# Mutations at the interface between a minibinder and a DUF1330 protein

The starting design is a helical minibinder of 64 residues that sits against a DUF1330 domain-containing protein from Pseudomonadota.

Target sequence: MRPFGYRCRRVAEIDCIPEREEDWMTAYIVVAARVDKRTEGFIEYSKRAGELTSRCGGEYIVRGPAETVLEGEMWGQRPCVISRWPSLEAAKAFWNCEEYQEVLKPLRADTGLYDVGLFEGT

Starting binder sequence: MSKKELEELAYNIYQGYFSKGNDPSAEELKEAIEYAEENYLDSEDPELAKKNIRIAKKYLKEKQ

Modelled complex:
């Protein structure tokens, strides 16, 4: 009997596995970027967004252009950022928080094209 | 290029904010790569920077 969030010790009365799937369902924020203007605001955004990602429990796992464009046109035009999150809830909290929406995101306004998706791991 | 412009392009290389089709000119990319190679240990994430410099070099070869 092993809850995912804890190494199993037994666990007779431990609460059942209420967060089993959510504890083990990592999430990913995937960005296809195109940075047209490297303003001071964009640079500030980049630094502070990384700091906020870490504070909110995220971890960057991909940052940069495609090493090779295997098919299609998009990745030849768009670097990629992927962050990994312990849950959808953590990723949504990061995205929806006041600091990201009201302070950081405006710093990159008009600097390029950013397509952002939140994905659940399998 | 001015020193400020080199520092900005090198930062973009370190952090991966470039692409094959949206890169600066081959001459500008070459200068930025040379600067980045000499200074990347001072970047925020030298291992990331090293990987992105390798990709930038690959793209420079493809432009020539």

The binder's first helix faces target Arg38, Glu40, Ile43, Ser46 and Lys47. The following loop places binder Tyr17 against target Val35 and Phe42, then runs alongside target Gly76 to Arg78. The third helix follows the target from Arg63 to Thr68.

All structures and effects on binding are computed predictions, not measurements. Each design mutates the parent, the best binder so far, and replaces it only if predicted to bind better.

## Leu48 to Gln

Mutating Leu48 to Gln worsens predicted affinity for the target. In the binder's third helix, Leu48 lies against target Arg63. Gln keeps that contact and adds a hydrogen bond to the arginine's backbone, which apparently does not make up for losing a nonpolar side chain.

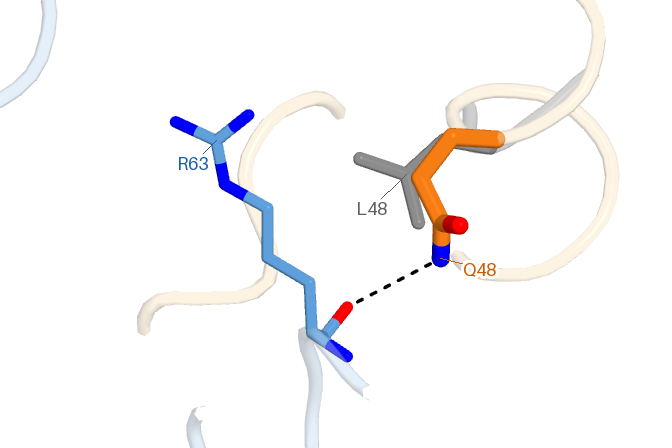
Leu48 to Gln beside target Arg63, with the old side chain in gray, the new one in orange and the target in blue. The close-ups each come from a single predicted structure, whose polar contacts are dashed; the text counts only contacts that most of the models share.

## Glu44 to Trp and Asn52 to Tyr

Glu44 to Trp together with Asn52 to Tyr is computed to be unfavorable. Binder loop position 44 exchanges a marginal contact with target Lys47 for one with Arg63. In the third helix, Tyr52 retains the hydrogen bond to the target Arg63 backbone and reaches Gly64 and Pro65, but binder Tyr11 and Tyr17 lose contacts with the target helix. This design cannot separate the two mutations' effects.

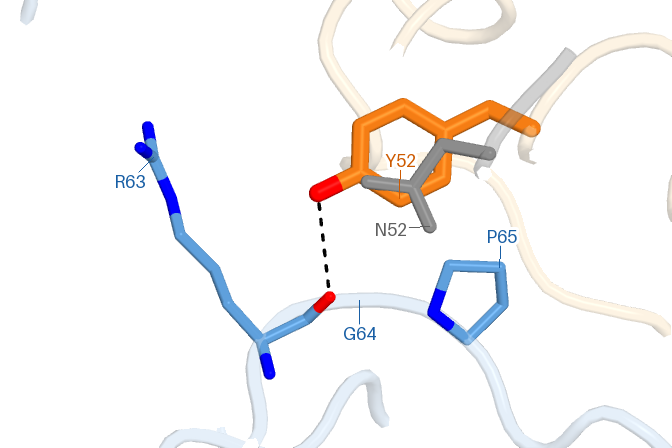
Asn52 to Tyr with target Arg63, Gly64 and Pro65.

## Asn12 to Asp

Versus the parent, Asn12 to Asp is predicted to bind better, and it is carried forward. This first-helix position already touches target Arg38, and Asp adds a salt bridge with almost no change in size, a likely source of the gain. Nearby contacts also shift, including a new hydrogen bond from binder Gln15 to target Arg63.

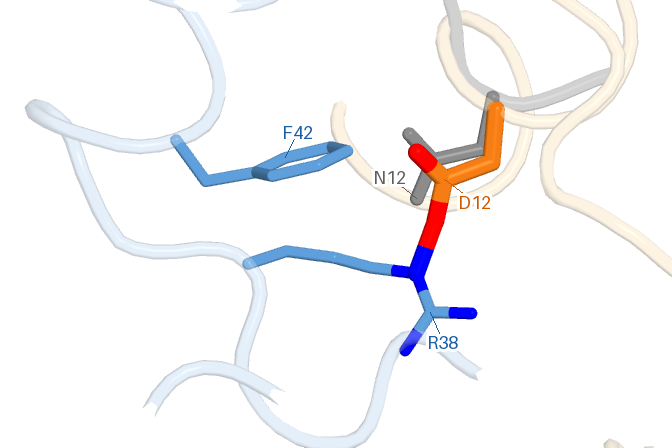
Asn12 to Asp with target Arg38 and Phe42.

## Lys58 to Tyr

The Lys58 to Tyr variant seems, as modelled, to bind far less strongly than the parent. From the third helix, Lys58 forms a salt bridge with target Glu67 and hydrogen bonds to its backbone and to Thr68. Tyr only grazes Glu67, suggesting that a neutral ring cannot replace a flexible, positive side chain at this acidic spot.

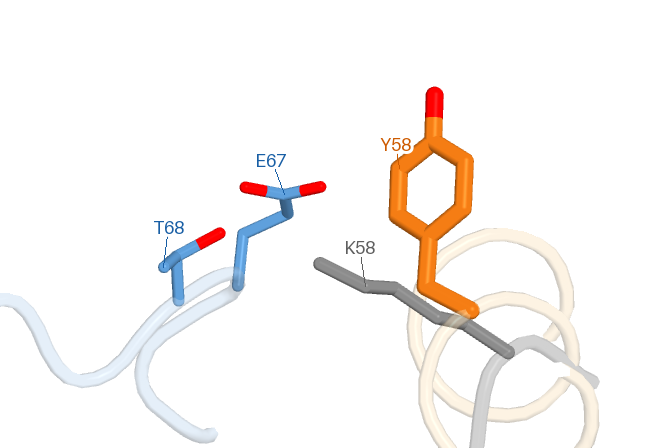
Lys58 to Tyr with target Glu67 and Thr68.

## Leu48 to Arg

With Leu48 changed to Arg, predicted affinity falls. The new side chain still meets target Arg63 but brings two positive charges together, and binder Gln15 and Asn52 lose their hydrogen bonds to that residue. Repulsion probably contributes, although the Gln result suggests that giving up nonpolar contact is itself costly.

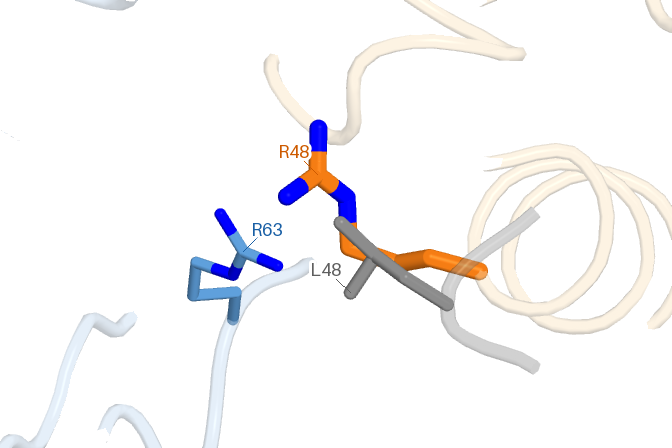
Leu48 to Arg with target Arg63.

## Tyr17 to Phe

Tyr17 to Phe has essentially no effect on computed binding, so the parent keeps Tyr. Either ring extends from the binder loop onto target Ala33, Val35 and Phe42. The hydroxyl therefore appears dispensable against this hydrophobic patch.

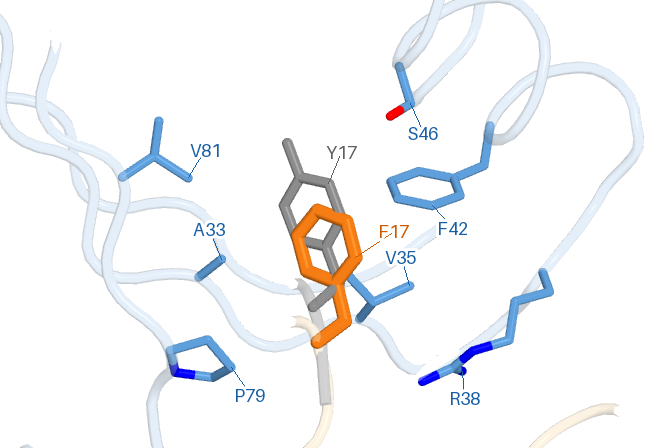
Tyr17 to Phe among target residues including Ala33, Val35, Phe42 and Ser46.

## Phe18 to Gln

Compared with the parent, Phe18 to Gln is expected to bind worse. Both loop side chains only skim target Pro65 and Pro79, so direct contacts do not explain the result. Binder Gln15 and Lys51 lose hydrogen bonds to target Arg63, and Tyr17 loses contact with target Ala33, hinting that Phe18 helps position other binder residues.

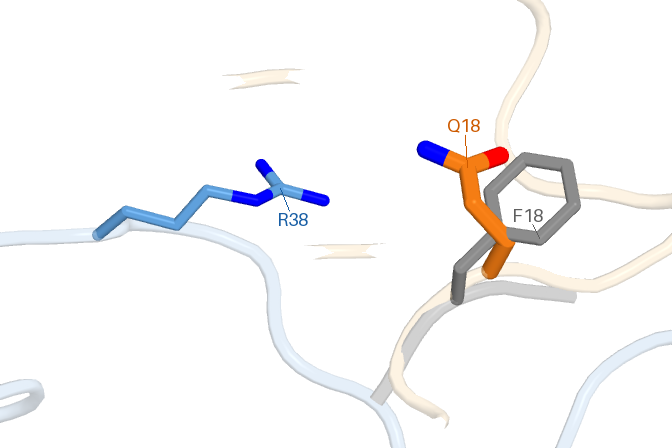
Phe18 to Gln with target Arg38.

## Asn22 to Gln

The Asn22 to Gln variant appears in the prediction to bind more strongly, and it becomes the parent. This loop position is peripheral: Asn brushes target Val35 and Arg38, and Gln brushes only Arg38. Binder Ser19 and Lys20 gain contacts with target Gln77 and Gly76, respectively, so the benefit may come from how the loop settles.

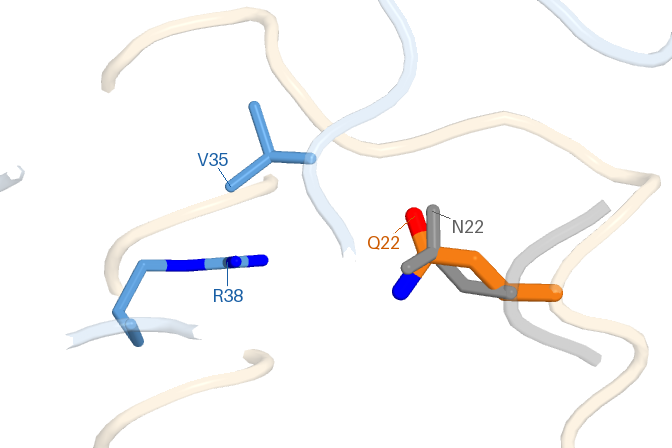
Asn22 to Gln with target Val35 and Arg38.

## Ile55 to Tyr

Changing Ile55 to Tyr lowers modelled affinity. Both side chains reach from the third helix to target Pro65 and Glu67. With Tyr, however, binder Gln15 loses its hydrogen bond to target Arg63, and Ser19 fits less closely against target Gln77. The larger ring may disturb the binder's seating without gaining a new partner.

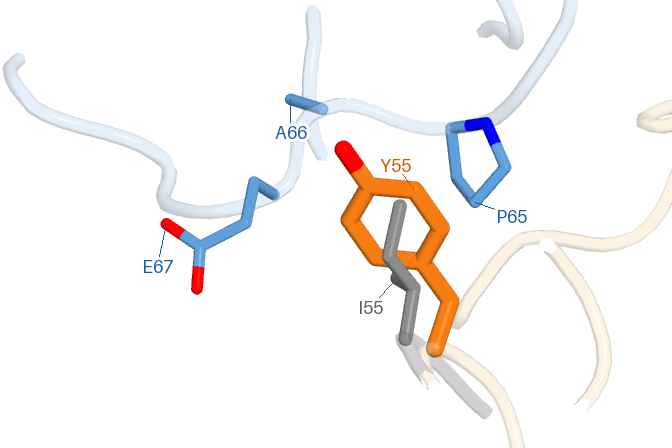
Ile55 to Tyr with target Pro65, Ala66 and Glu67.

## Asp45 to Leu

Asp45 to Leu is neutral for predicted binding and is not adopted. Asp at this binder loop position has no stable contact with the target, and Leu comes just within reach of target Arg63. There seems to be little interaction to gain or lose with this exchange.

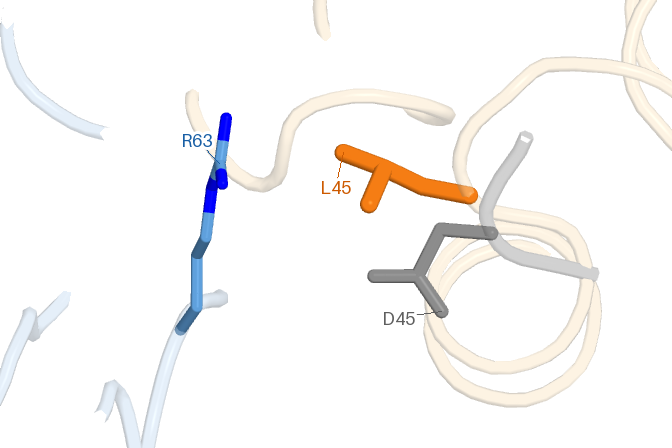
Asp45 to Leu with target Arg63.

## Gly21 to Pro

Relative to the parent, Gly21 to Pro is predicted to bind far worse. Gly21 ties the binder loop to target Gly76 through a hydrogen bond between the two backbones. Pro loses this bond and rests against target Gln77 instead. Proline lacks an amide hydrogen and restricts backbone shape, and either property could account for the large penalty.

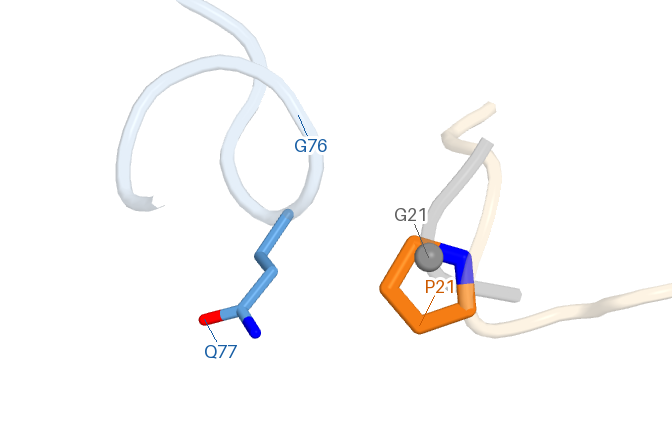
Gly21 to Pro with target Gly76 and Gln77.

## Tyr17 to Gln

The Tyr17 to Gln variant seems to bind less strongly than the parent in the computation. Gln contacts target Val35 and Phe42 just as Tyr does, so the partners are unchanged. Since Phe is tolerated, the likely explanation is that this nonpolar patch prefers an aromatic ring to a polar amide.

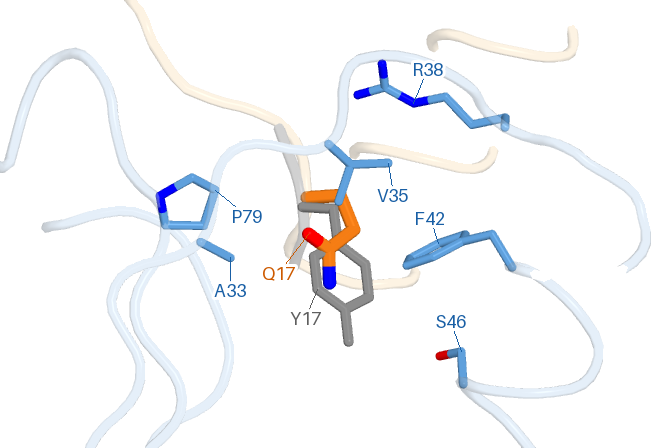
Tyr17 to Gln among target residues including Ala33, Val35 and Phe42.

## Asn52 to Tyr

With Asn52 to Tyr alone, predicted affinity worsens. Tyr keeps the hydrogen bond to the target Arg63 backbone and spreads over Arg63, Gly64 and Pro65. Meanwhile, binder Gln15 and Leu48 lose contacts with target Arg63, and Lys58 sits less snugly against target Glu67. As in the earlier double mutant, the added bulk may displace other useful contacts.

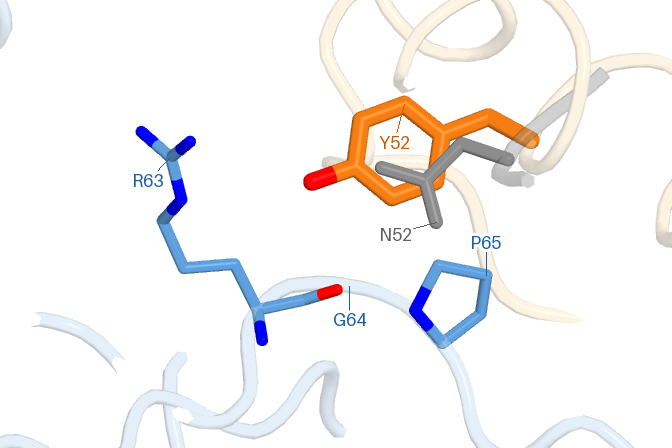
Asn52 to Tyr beside target Arg63, Gly64 and Pro65.

## Phe18 to Ile and Ser19 to Leu

Phe18 to Ile combined with Ser19 to Leu is strongly unfavorable for modelled binding. Binder position 18 remains at the fringe of target Pro65. Leu19 contacts target Pro65, Arg78 and Pro79 but gives up the serine's hydrogen bond to the target Gln77 backbone. That loss is a plausible cause, though removing Phe18 may also contribute.

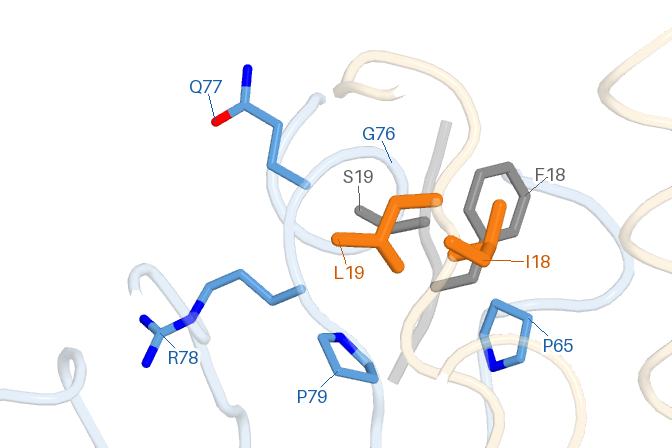
Phe18 to Ile and Ser19 to Leu with target Pro65 and Gly76 through Pro79.

## Asp12 to Glu

Versus the parent, Asp12 to Glu is computed to bind far worse. Glu preserves the salt bridge with target Arg38 and also lies against that residue, while binder Gln15 loses its hydrogen bond to target Arg63. These changes do not readily explain so large a drop, but side-chain length appears to matter here as well as charge.

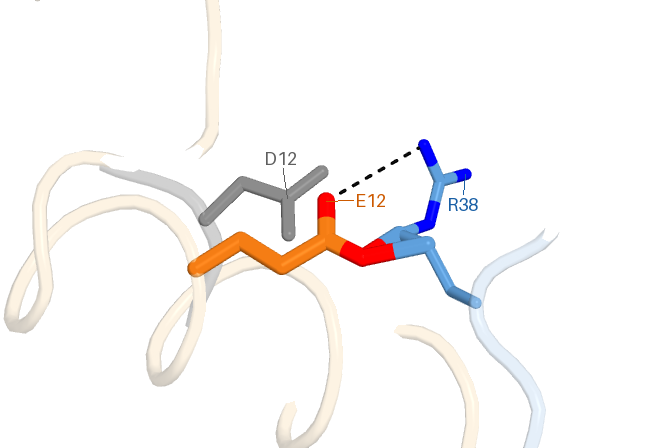
Asp12 to Glu with target Arg38.

## Lys51 to Ile

The Lys51 to Ile variant appears, as modelled, to bind more strongly and becomes the parent. Lys51, in the third helix, hydrogen-bonds to the target Arg63 backbone, whereas Ile has no persistent target contact. Binder Gln15 also loses its bond to that arginine, so the contacts do not explain the gain. One possibility is that removing a positive charge near Arg63 helps.

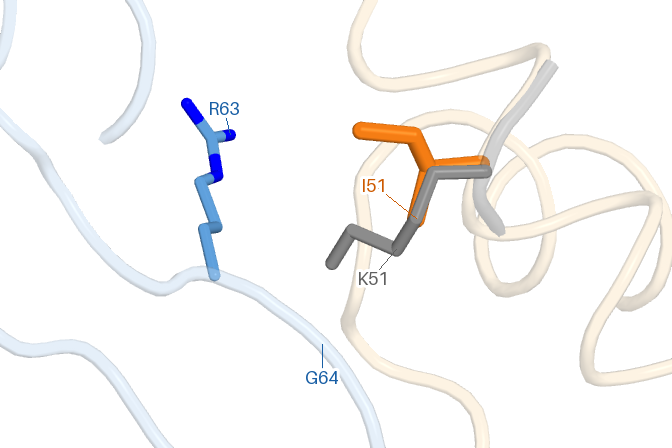
Lys51 to Ile with target Arg63 and Gly64.

## Lys20 to Pro and Leu48 to Met

Mutating Lys20 to Pro and Leu48 to Met improves predicted affinity, and both are carried forward. Pro20 rests against target Gly76 in place of a backbone hydrogen bond, while Met48 extends the contact with target Arg63 to Val62. Binder Tyr59 gains a hydrogen bond to the target Ala66 backbone, although Lys58 loses its salt bridge to target Glu67 and its bond to Thr68. A stiffer loop or a longer nonpolar side chain could help, but neither mutation is tested alone.

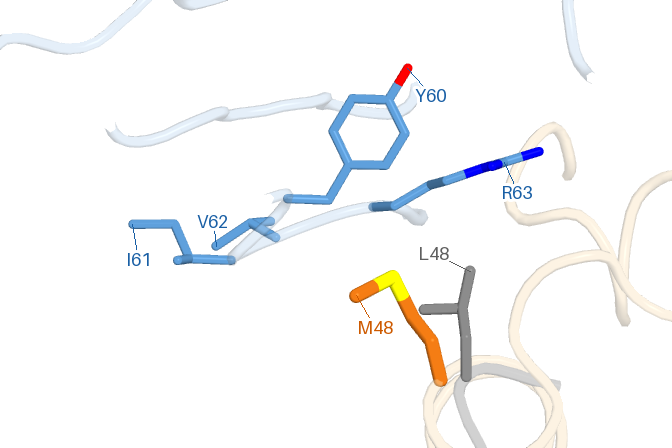
Leu48 to Met with target Tyr60, Ile61, Val62 and Arg63.

## Lys58 to Arg

Lys58 to Arg has no appreciable effect on predicted binding, and Lys stays. Both side chains lie along target Glu67 and hydrogen-bond to its backbone. Arg also restores the salt bridge, without evident benefit. Taken with the Tyr result, this suggests that either long, positive side chain serves as long as it reaches the backbone.

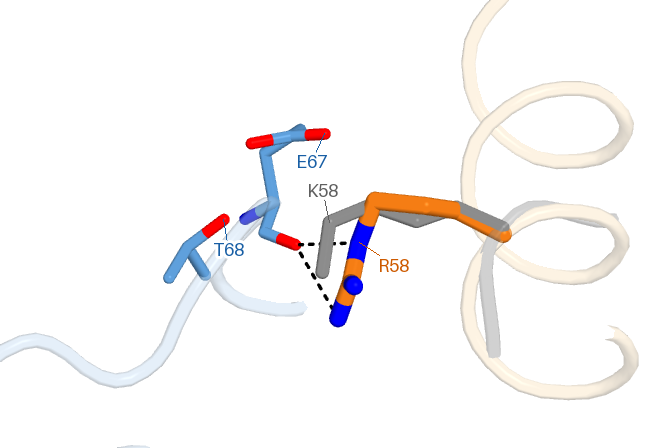
Lys58 to Arg with target Glu67 and Thr68.

## Ser19 to Thr

Against the parent, Ser19 to Thr is expected to bind far worse. The hydrogen bond moves from the backbone of target Gln77 to that of Gly76, and Thr additionally touches Arg78 and Pro79. Binder Tyr17 loses its hydrogen bond to target Arg63, and binder Glu44 loses those to target Ser46 and Lys47. The extra methyl group may shift a closely fitted loop.

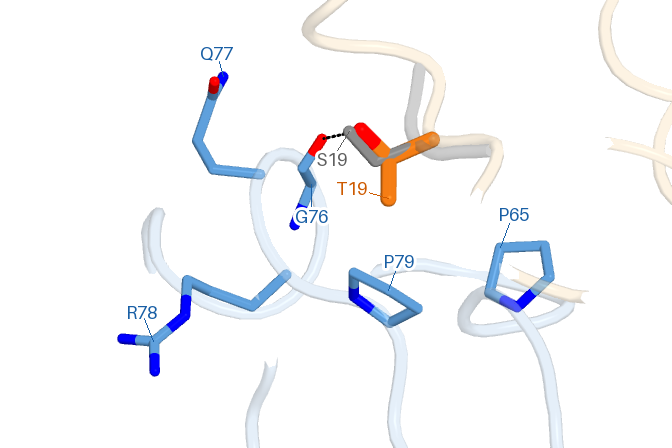
Ser19 to Thr with target Pro65 and Gly76 through Pro79.

## The final design and what the predictions favor

The best design carries Asn12 to Asp, Lys20 to Pro, Asn22 to Gln, Leu48 to Met and Lys51 to Ile. It is predicted to bind far better than the starting design, and its interface is modelled with confidence.

Final binder sequence: MSKKELEELAYDIYQGYFSPGQDPSAEELKEAIEYAEENYLDSEDPEMAKINIRIAKKYLKEKQ

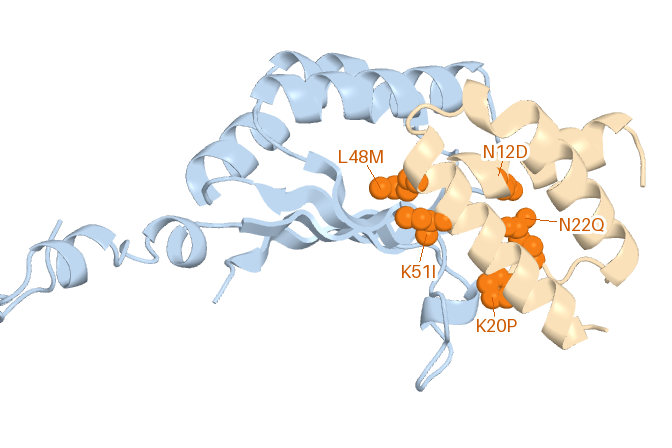
The final complex, with the target in pale blue, the binder in pale orange and the side chains that differ from the start as orange spheres.

In the binder's first helix and adjoining loop, the predictions favor a short acidic side chain, Asp12, opposite target Arg38, and an aromatic ring at position 17 over target Val35 and Phe42. They favor the small Ser19 and Gly21 for hydrogen bonding to the target backbone at Gln77 and Gly76. Phe18 and Gln22 are preferred despite little direct contact.

In the third helix, they favor a nonpolar residue at position 48 against target Arg63, with Met supported only in combination with Pro20. They also prefer Ile to Lys at 51, the compact Asn52 and Ile55, and Lys or Arg at 58 facing target Glu67. Binder Tyr11, Glu44 and Tyr59 add further contacts in the final model, but none is mutated on its own.

The predictions argue against positive charge at binder positions 48 and 51, Gln at 17, 18 or 48, and Tyr at 52 or 55. The largest computed penalties accompany Glu at 12, a larger side chain at 19, Pro at 21 and Tyr at 58. Extra contacts alone are a poor guide, since several mutations touch more of the target yet lower predicted affinity.